Mutations in a minibinder against a Nocardioides pyridoxamine 5'-phosphate oxidase family protein

The target is a pyridoxamine 5'-phosphate oxidase family protein from Nocardioides, and the sequence used may be one domain of it.

Target sequence: MPTLTSMSSSECWQQLGERGVGRIGFDRGRGPRIHPVDYAVHDRRIYVRTSRDSELADFVAMFGDGALVSFEVDQVTDVTDGRWSVLIAARIDTPPTDGEEAALEQPTPTPSGHRGFLVRLSPVEVTGRRLVEVPRGVTSRSTGGSS

Its site comprises the helical residues D58, A61, M62 and F63 and the loop residues R28, G29, R30, D53 and D65, combining a nonpolar patch with charges of both signs. The binder has 63 residues and meets this site with two helices.

Starting binder: MKAEKEREAKRIKRQIKNLEKIKNKYLKKAEKNDGEDAKDDLNMVKMVKKKMKKLKKELKKLQ

Predicted structure:
Amino acid sequence: MPTLTSMSSSECWQQLGERGVGRIGFDRGRGPRIHPVDYAVHDRRIYVRTSRDSELADFVAMFGDGALVSFEVDQVTDVTDGRWSVLIAARIDTPPTDGEEAALEQPTPTPSGHRGFLVRLSPVEVTGRRLVEVPRGVTSRSTGGSS
Amino acid sequence: MKAEKEREAKRIKRQIKNLEKIKNKYLKKAEKNDGEDAKDDLNMVKMVKKKMKKLKKELKKLQ
Repeated sequence: MPTLTSMSSSECWQQLGERGVGRIGFDRGRGPRIHPVDYAVHDRRIYVRTSRDSELADFVAMFGDGALVSFEVDQVTDVTDGRWSVLIAARIDTPPTDGEEAALEQPTPTPSGHRGFLVRLSPVEVTGRRLVEVPRGVTSRSTGGSS
Repeated sequence: MKAEKEREAKRIKRQIKNLEKIKNKYLKKAEKNDGEDAKDDLNMVKMVKKKMKKLKKELKKLQ
């Protein structure tokens, strides 16, 4: 029987890492919308780059002075650390300085030089859960003969 | 205080400019779409106009 374990804030940030793929949930008054997004983490804030034509960019332009959104990341296929999910309630805006944006710029060159639209999520609440399998006689496979 | 108000006003002006672009985007989409899609596009235009009016009011308070 799998065991459900709460994750500390520190563990949540560790699992998010520096980069990854997550999901952002937002509601512009017509019901919740959920978009998959690539993200980067800097100083316990989450940064998402999206197209300037995206629904998310339009939402931020209309409500991006601190509207509350949801951000979720999970791992459902890696059994070595168990299955986990992290849910973050955050306020969304655009970064206030070019320095912050430049520090997070991805090293993905584009010949046209066109850059996407950067969105910042400032966490209000971070929660995580991990589901681990109870091992049945699992033995260590680390028997390397290094000496 | 003066520099802080100028930065705030500049930020609001930029927001209004961006919203104007979004408004025009959805107006163009409404011209190309029909039925419910065109209605959704025009509803977006209405929402954008409402936000722009609110921001223009805020901008006047800073000037």

On binder helix 1, L19 rests against target A61 and M62, while I22, K25 and Y26 gather around target D58. On helix 2, D40 pairs with target R30, and M44, M47, V48 and K51 surround target M62. All structures and binding effects described here are model predictions, and experiments might show otherwise. Each mutant is built on the best design so far, called the working design, and compared with it. Mutations always refer to the binder.

1. K39E with V48A comes out ahead in the prediction. Position 39 on helix 2 has no steady target contact with either side chain, and A48 only grazes target M62, against which valine packed. Elsewhere, binder E36 and D40 gain salt bridges to target R30 and R28, respectively, and binder N43 gains a hydrogen bond to the R28 backbone. A smaller side chain may let the helix settle differently, or the added negative charge may suit the arginine loop. Both mutations enter the working design.

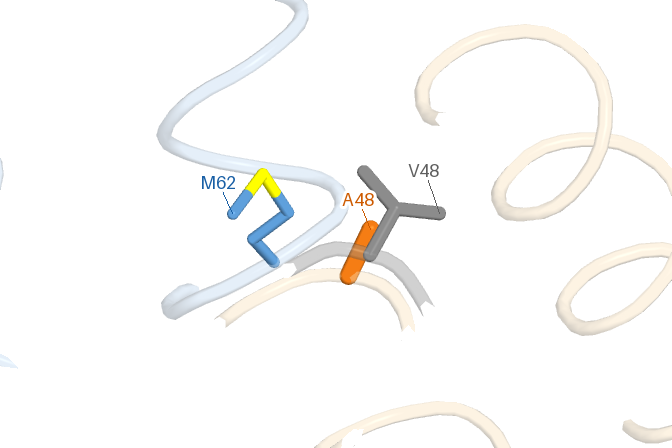
V48A beside target M62, with the old side chain in gray, the new one in orange and target residues in blue. Only one of the repeated predictions is pictured each time, with dashes for its possible hydrogen bonds; a bond that most other predictions lack is treated as absent in the text.

2. With I22M and K51Q, predicted binding is reduced. Previously, I22 lay against target D58, while K51 packed on target M62 and paired with D65. The mutant cannot be placed with confidence, so its contacts are unknown. Glutamine cannot form that salt bridge, which may matter, although the methionine could also contribute.

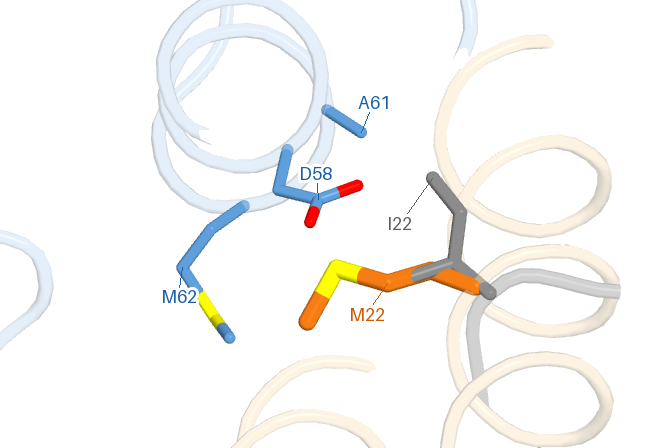
I22M with target D58, A61 and M62.

3. The modelled interface deteriorates with L19F and D40Q. L19 had packed on target M62, and D40 had lain against target R30 while pairing with R28. No reliable pose emerges. Either a bulkier ring on helix 1 or the loss of an acid beside the arginines could be responsible.

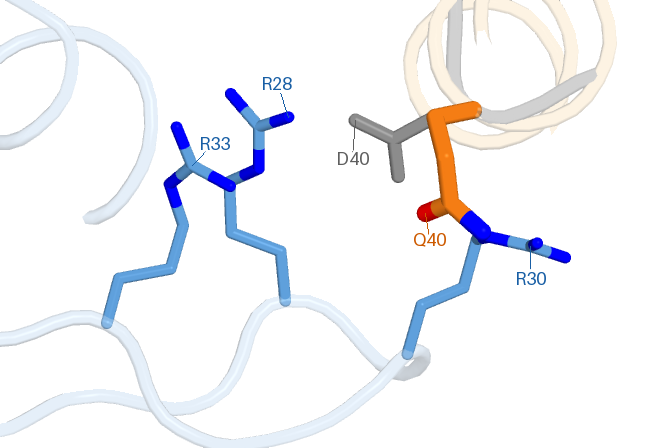
D40Q, laid onto the earlier design's pose, with target R28, R30 and R33.

4. For N43A with M44F, the predicted effect is negative. Alanine cannot make the side-chain hydrogen bond from N43 to the target R28 backbone, and a rigid ring replaces the flexible methionine that touched target R28 and M62. The binder's placement becomes uncertain, and this mutant alone cannot separate the two effects.

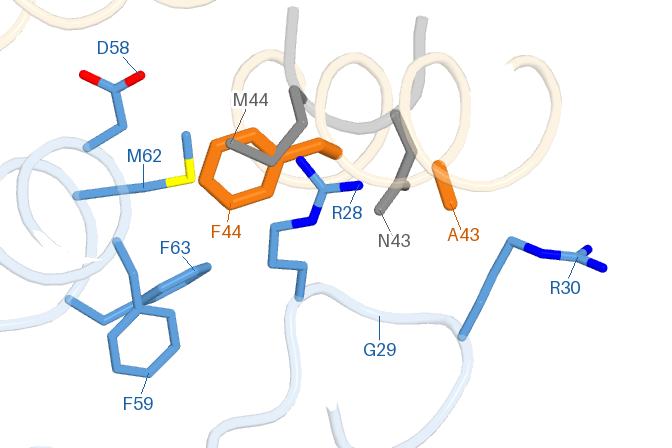
M44F and N43A with target R28, G29, R30, D58, F59, M62 and F63.

5. K25N comes out behind in the prediction. The lysine reached from helix 1 to form a salt bridge with target D58 and a hydrogen bond with the D53 backbone. Asparagine keeps no steady contact, and the bond from binder N43 to target R28 also disappears. This single mutation suggests that the acidic side of the site needs the length and positive charge of lysine.

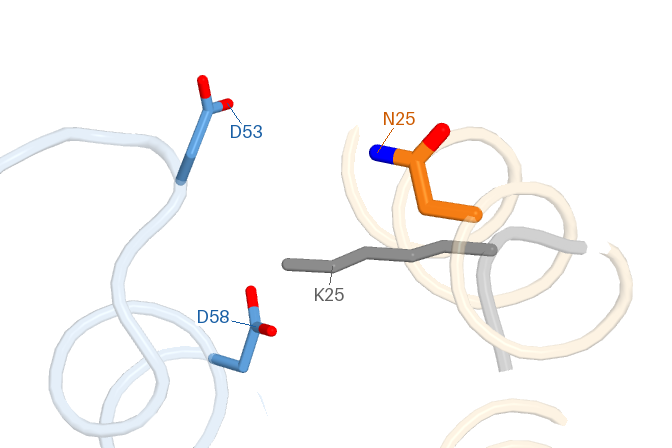
K25N with target D53 and D58.

6. K23R with L27I leaves predicted binding essentially unchanged. Neither helix 1 position touches the target steadily before or after these conservative substitutions. Binder K51 gains a hydrogen bond to the target M62 backbone, but with no evident benefit, and the mutations are not retained.

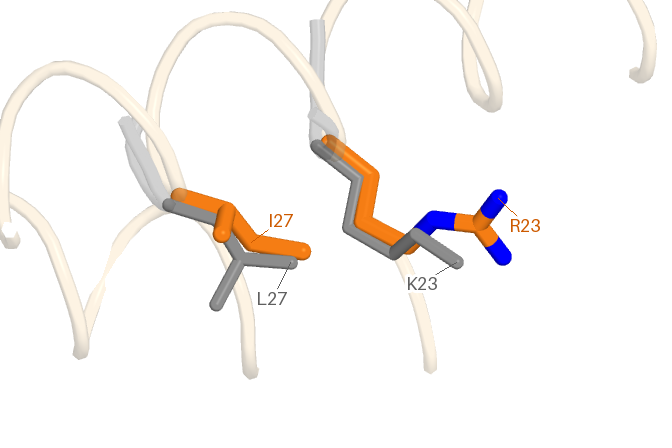
K23R and L27I, with no target residue near enough to be drawn.

7. With E36Y and K51W, the modelled interface deteriorates. The salt bridges from E36 to target R30 and from K51 to target D65 are lost. The tyrosine only brushes R30, and the tryptophan makes marginal contact with target M62 and F63. Binder I22 gains packing on M62, while N43 loses its bond to the R28 backbone. The rings apparently offer little in exchange for the charge pairs.

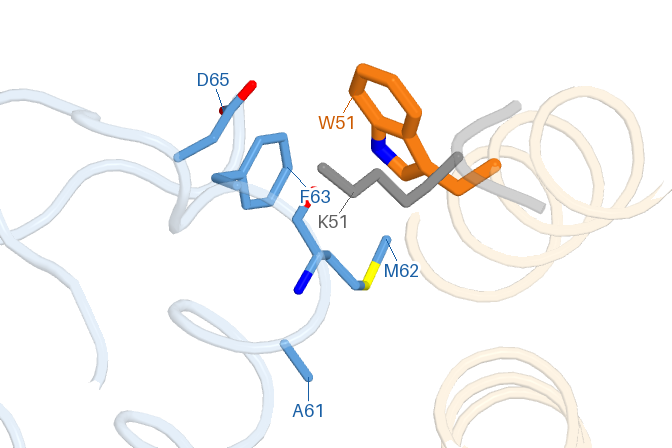
K51W with target A61, M62, F63 and D65.

8. Predicted binding is reduced by M44H with K54Y. M44 had packed on target R28 and M62, whereas K54 had only a faint contact with target D65. The mutant has no dependable pose. As in mutant 4, a ring at position 44 accompanies a loss, though again a second mutation clouds the cause.

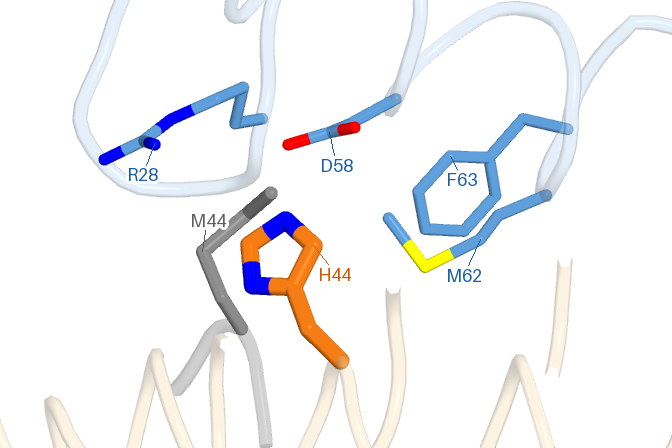
M44H with target R28, D58, M62 and F63.

9. The predicted effect of N43S is neutral. Serine loses the hydrogen bond to the target R28 backbone and makes no steady contact of its own. That bond therefore seems dispensable, which points toward M44F as the likelier problem in mutant 4. The working design keeps N43.

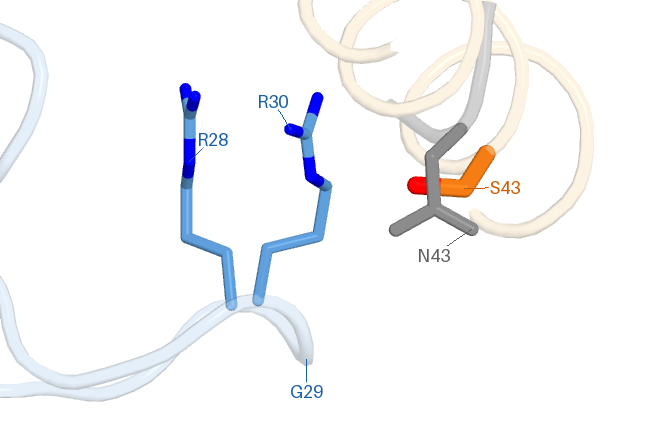
N43S with target R28, G29 and R30.

10. Y26N with K51R comes out far behind in the prediction. Y26 had both packed against target D58 and hydrogen-bonded to it, and K51 had spanned target M62 and D65. No trustworthy pose is obtained. Because arginine preserves the charge, loss of the tyrosine's reach and surface is a plausible cause, but the broader tip of arginine may also fit poorly.

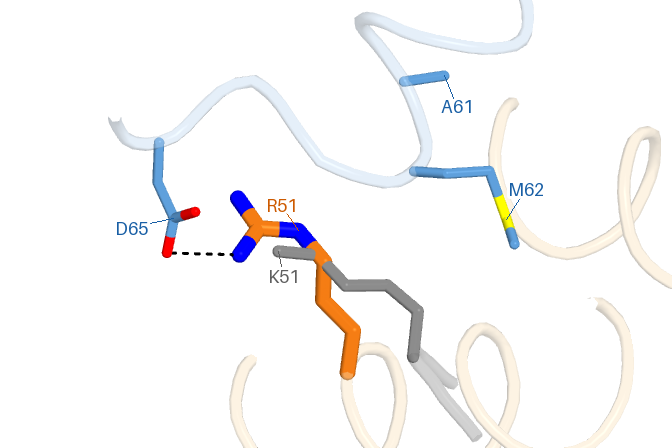
K51R with target A61, M62 and D65.

11. M47N improves the modelled interface. Methionine packed on target M62 and F63 from helix 2, while the shorter asparagine retains only the F63 contact. The contacts do not explain the gain, although a small polar residue may be easier to accommodate near the arginine loop. M47N joins the working design.

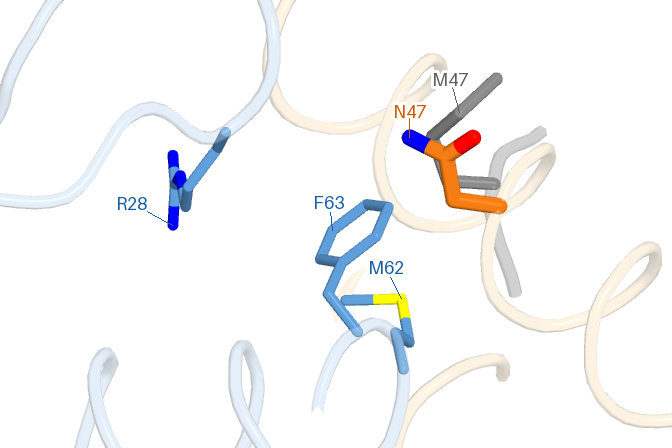
M47N with target R28, M62 and F63.

12. With E36D, predicted binding is about the same. In the current working design E36 has only a glancing contact with target R30, as does the shorter aspartate. Side-chain length seems to matter little here, and glutamate stays.

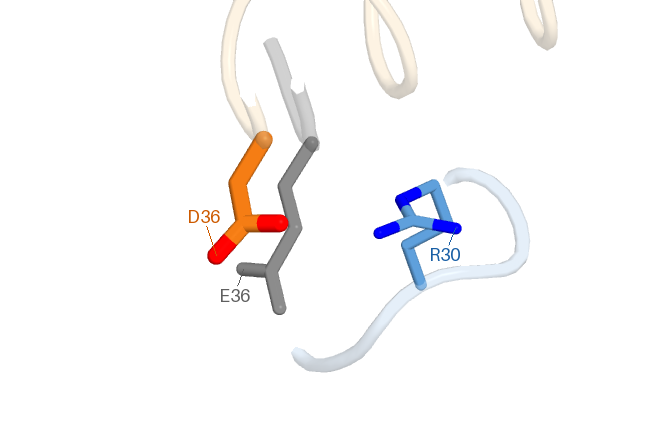
E36D with target R30.

13. For M44Q, the predicted effect is positive. Glutamine gives up the methionine's contact with target M62, keeps its packing on R28 and adds a hydrogen bond to the R28 backbone. A side chain of similar length with a polar tip appears well suited to the exposed backbone of this loop. The mutation is carried forward.

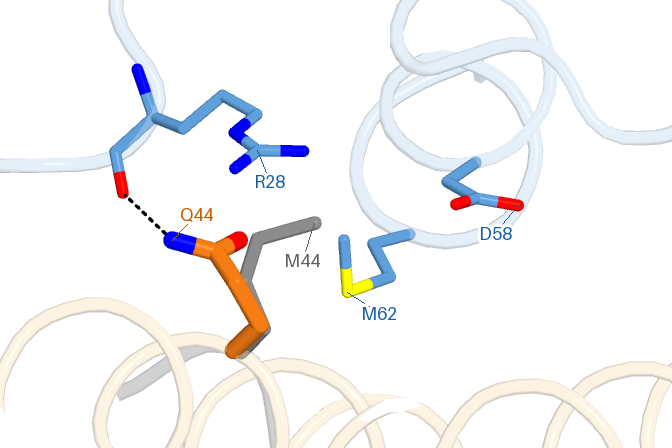
M44Q with target R28, D58 and M62.

14. E36R comes out level in the prediction. It replaces a tenuous contact with target R30 by a positive charge close to that arginine. The lack of a clear penalty suggests an exposed, tolerant position, and makes K51W the more suspect mutation in mutant 7. E36 is kept.

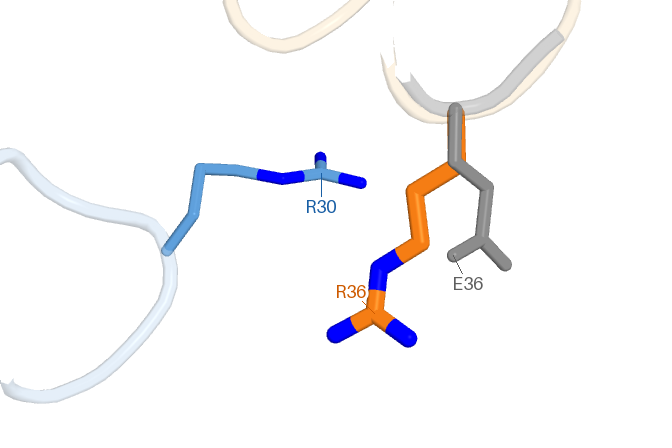
E36R with target R30.

15. Q44W sharply reduces predicted binding. Like glutamine, tryptophan packs on target R28 and hydrogen-bonds to its backbone, and it additionally touches target D58, F59 and M62. Wider contact thus does not ensure a better design. The contacts alone do not account for the loss, but a ring may crowd this space, which would also fit the phenylalanine and histidine mutants.

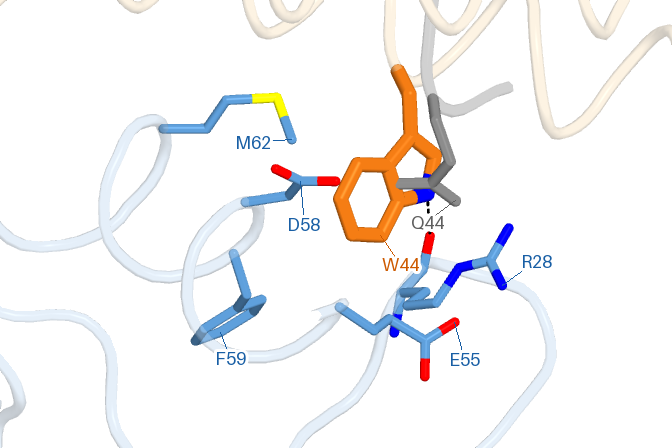
Q44W with target R28, E55, D58, F59 and M62.

16. D37A with N43L comes out ahead in the prediction. Position 37 has no steady target contact in either form. L43 trades the hydrogen bond to the target R28 backbone for packing on G29 and R30. Leucine may usefully cover the glycine and the nonpolar stem of the arginine, while alanine may stabilize helix 2. Their contributions are not separated, and both pass into the working design.

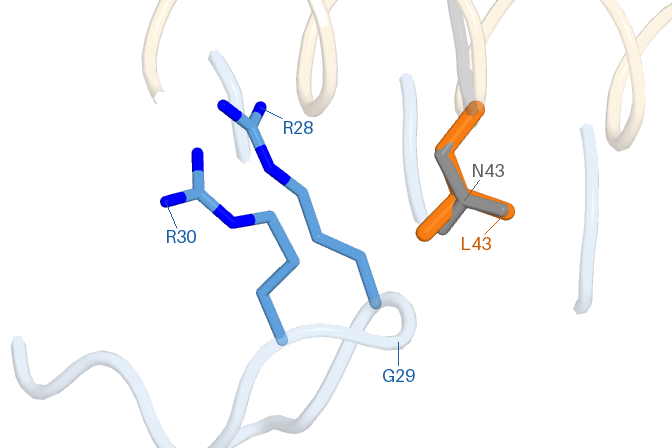
N43L with target R28, G29 and R30.

17. A9I with I22V leaves predicted binding effectively unchanged. Position 9 on helix 1 makes no steady target contact either way, and valine packs on target D58 as isoleucine did. A smaller branched side chain seems sufficient at position 22. Neither mutation is adopted.

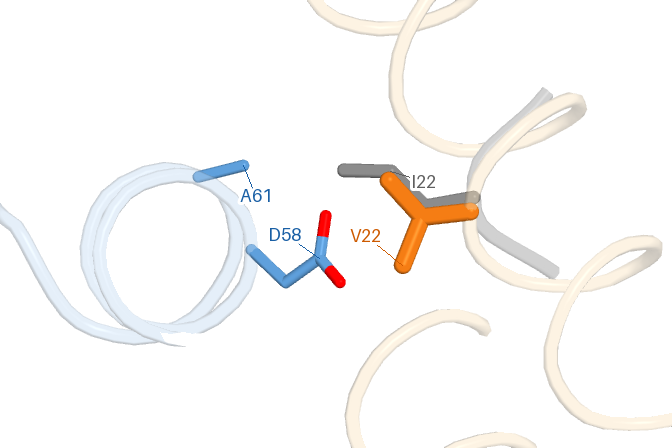
I22V with target D58 and A61.

The best design overall is mutant 16, which carries D37A, K39E, N43L, M44Q, M47N and V48A. It comes out far ahead of the starting binder in the prediction, with a confidently modelled interface.

Final binder: MKAEKEREAKRIKRQIKNLEKIKNKYLKKAEKNDGEAAEDDLLQVKNAKKKMKKLKKELKKLQ

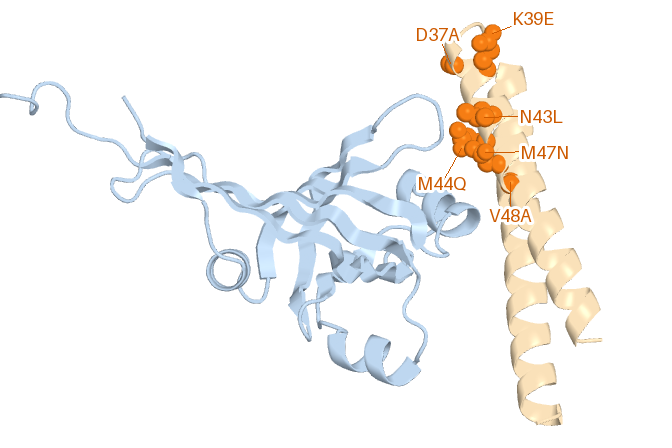
The final complex, with the target in pale blue, the binder in pale orange and side chains that differ from the start as orange spheres.

On helix 1, the predictions favor a long cation at position 25 to reach target D53 and D58. They also support keeping Y26, which finally hydrogen-bonds to target R28 and D58, a branched nonpolar residue at 22, and L19 against target A61 and M62, although these three positions were changed only in pairs with others.

On helix 2, they favor modestly sized amides at 44 and 47. Both hydrogen-bond to the target R28 backbone in the final model, where N47 also packs on M62 and F63. With evidence only from paired mutations, the favored design also has an acid at 40 for target R28, leucine at 43 over G29 and R30, alanine at 48 against M62, and lysine at 51 to cross M62 and pair with D65. Binder E36 and K54 form salt bridges with target R30 and D65, respectively, though position 36 tolerates either charge.

The predictions argue most clearly against an aromatic ring at 44 and a short, neutral residue at 25, and they suggest caution in replacing Y26, D40 or K51.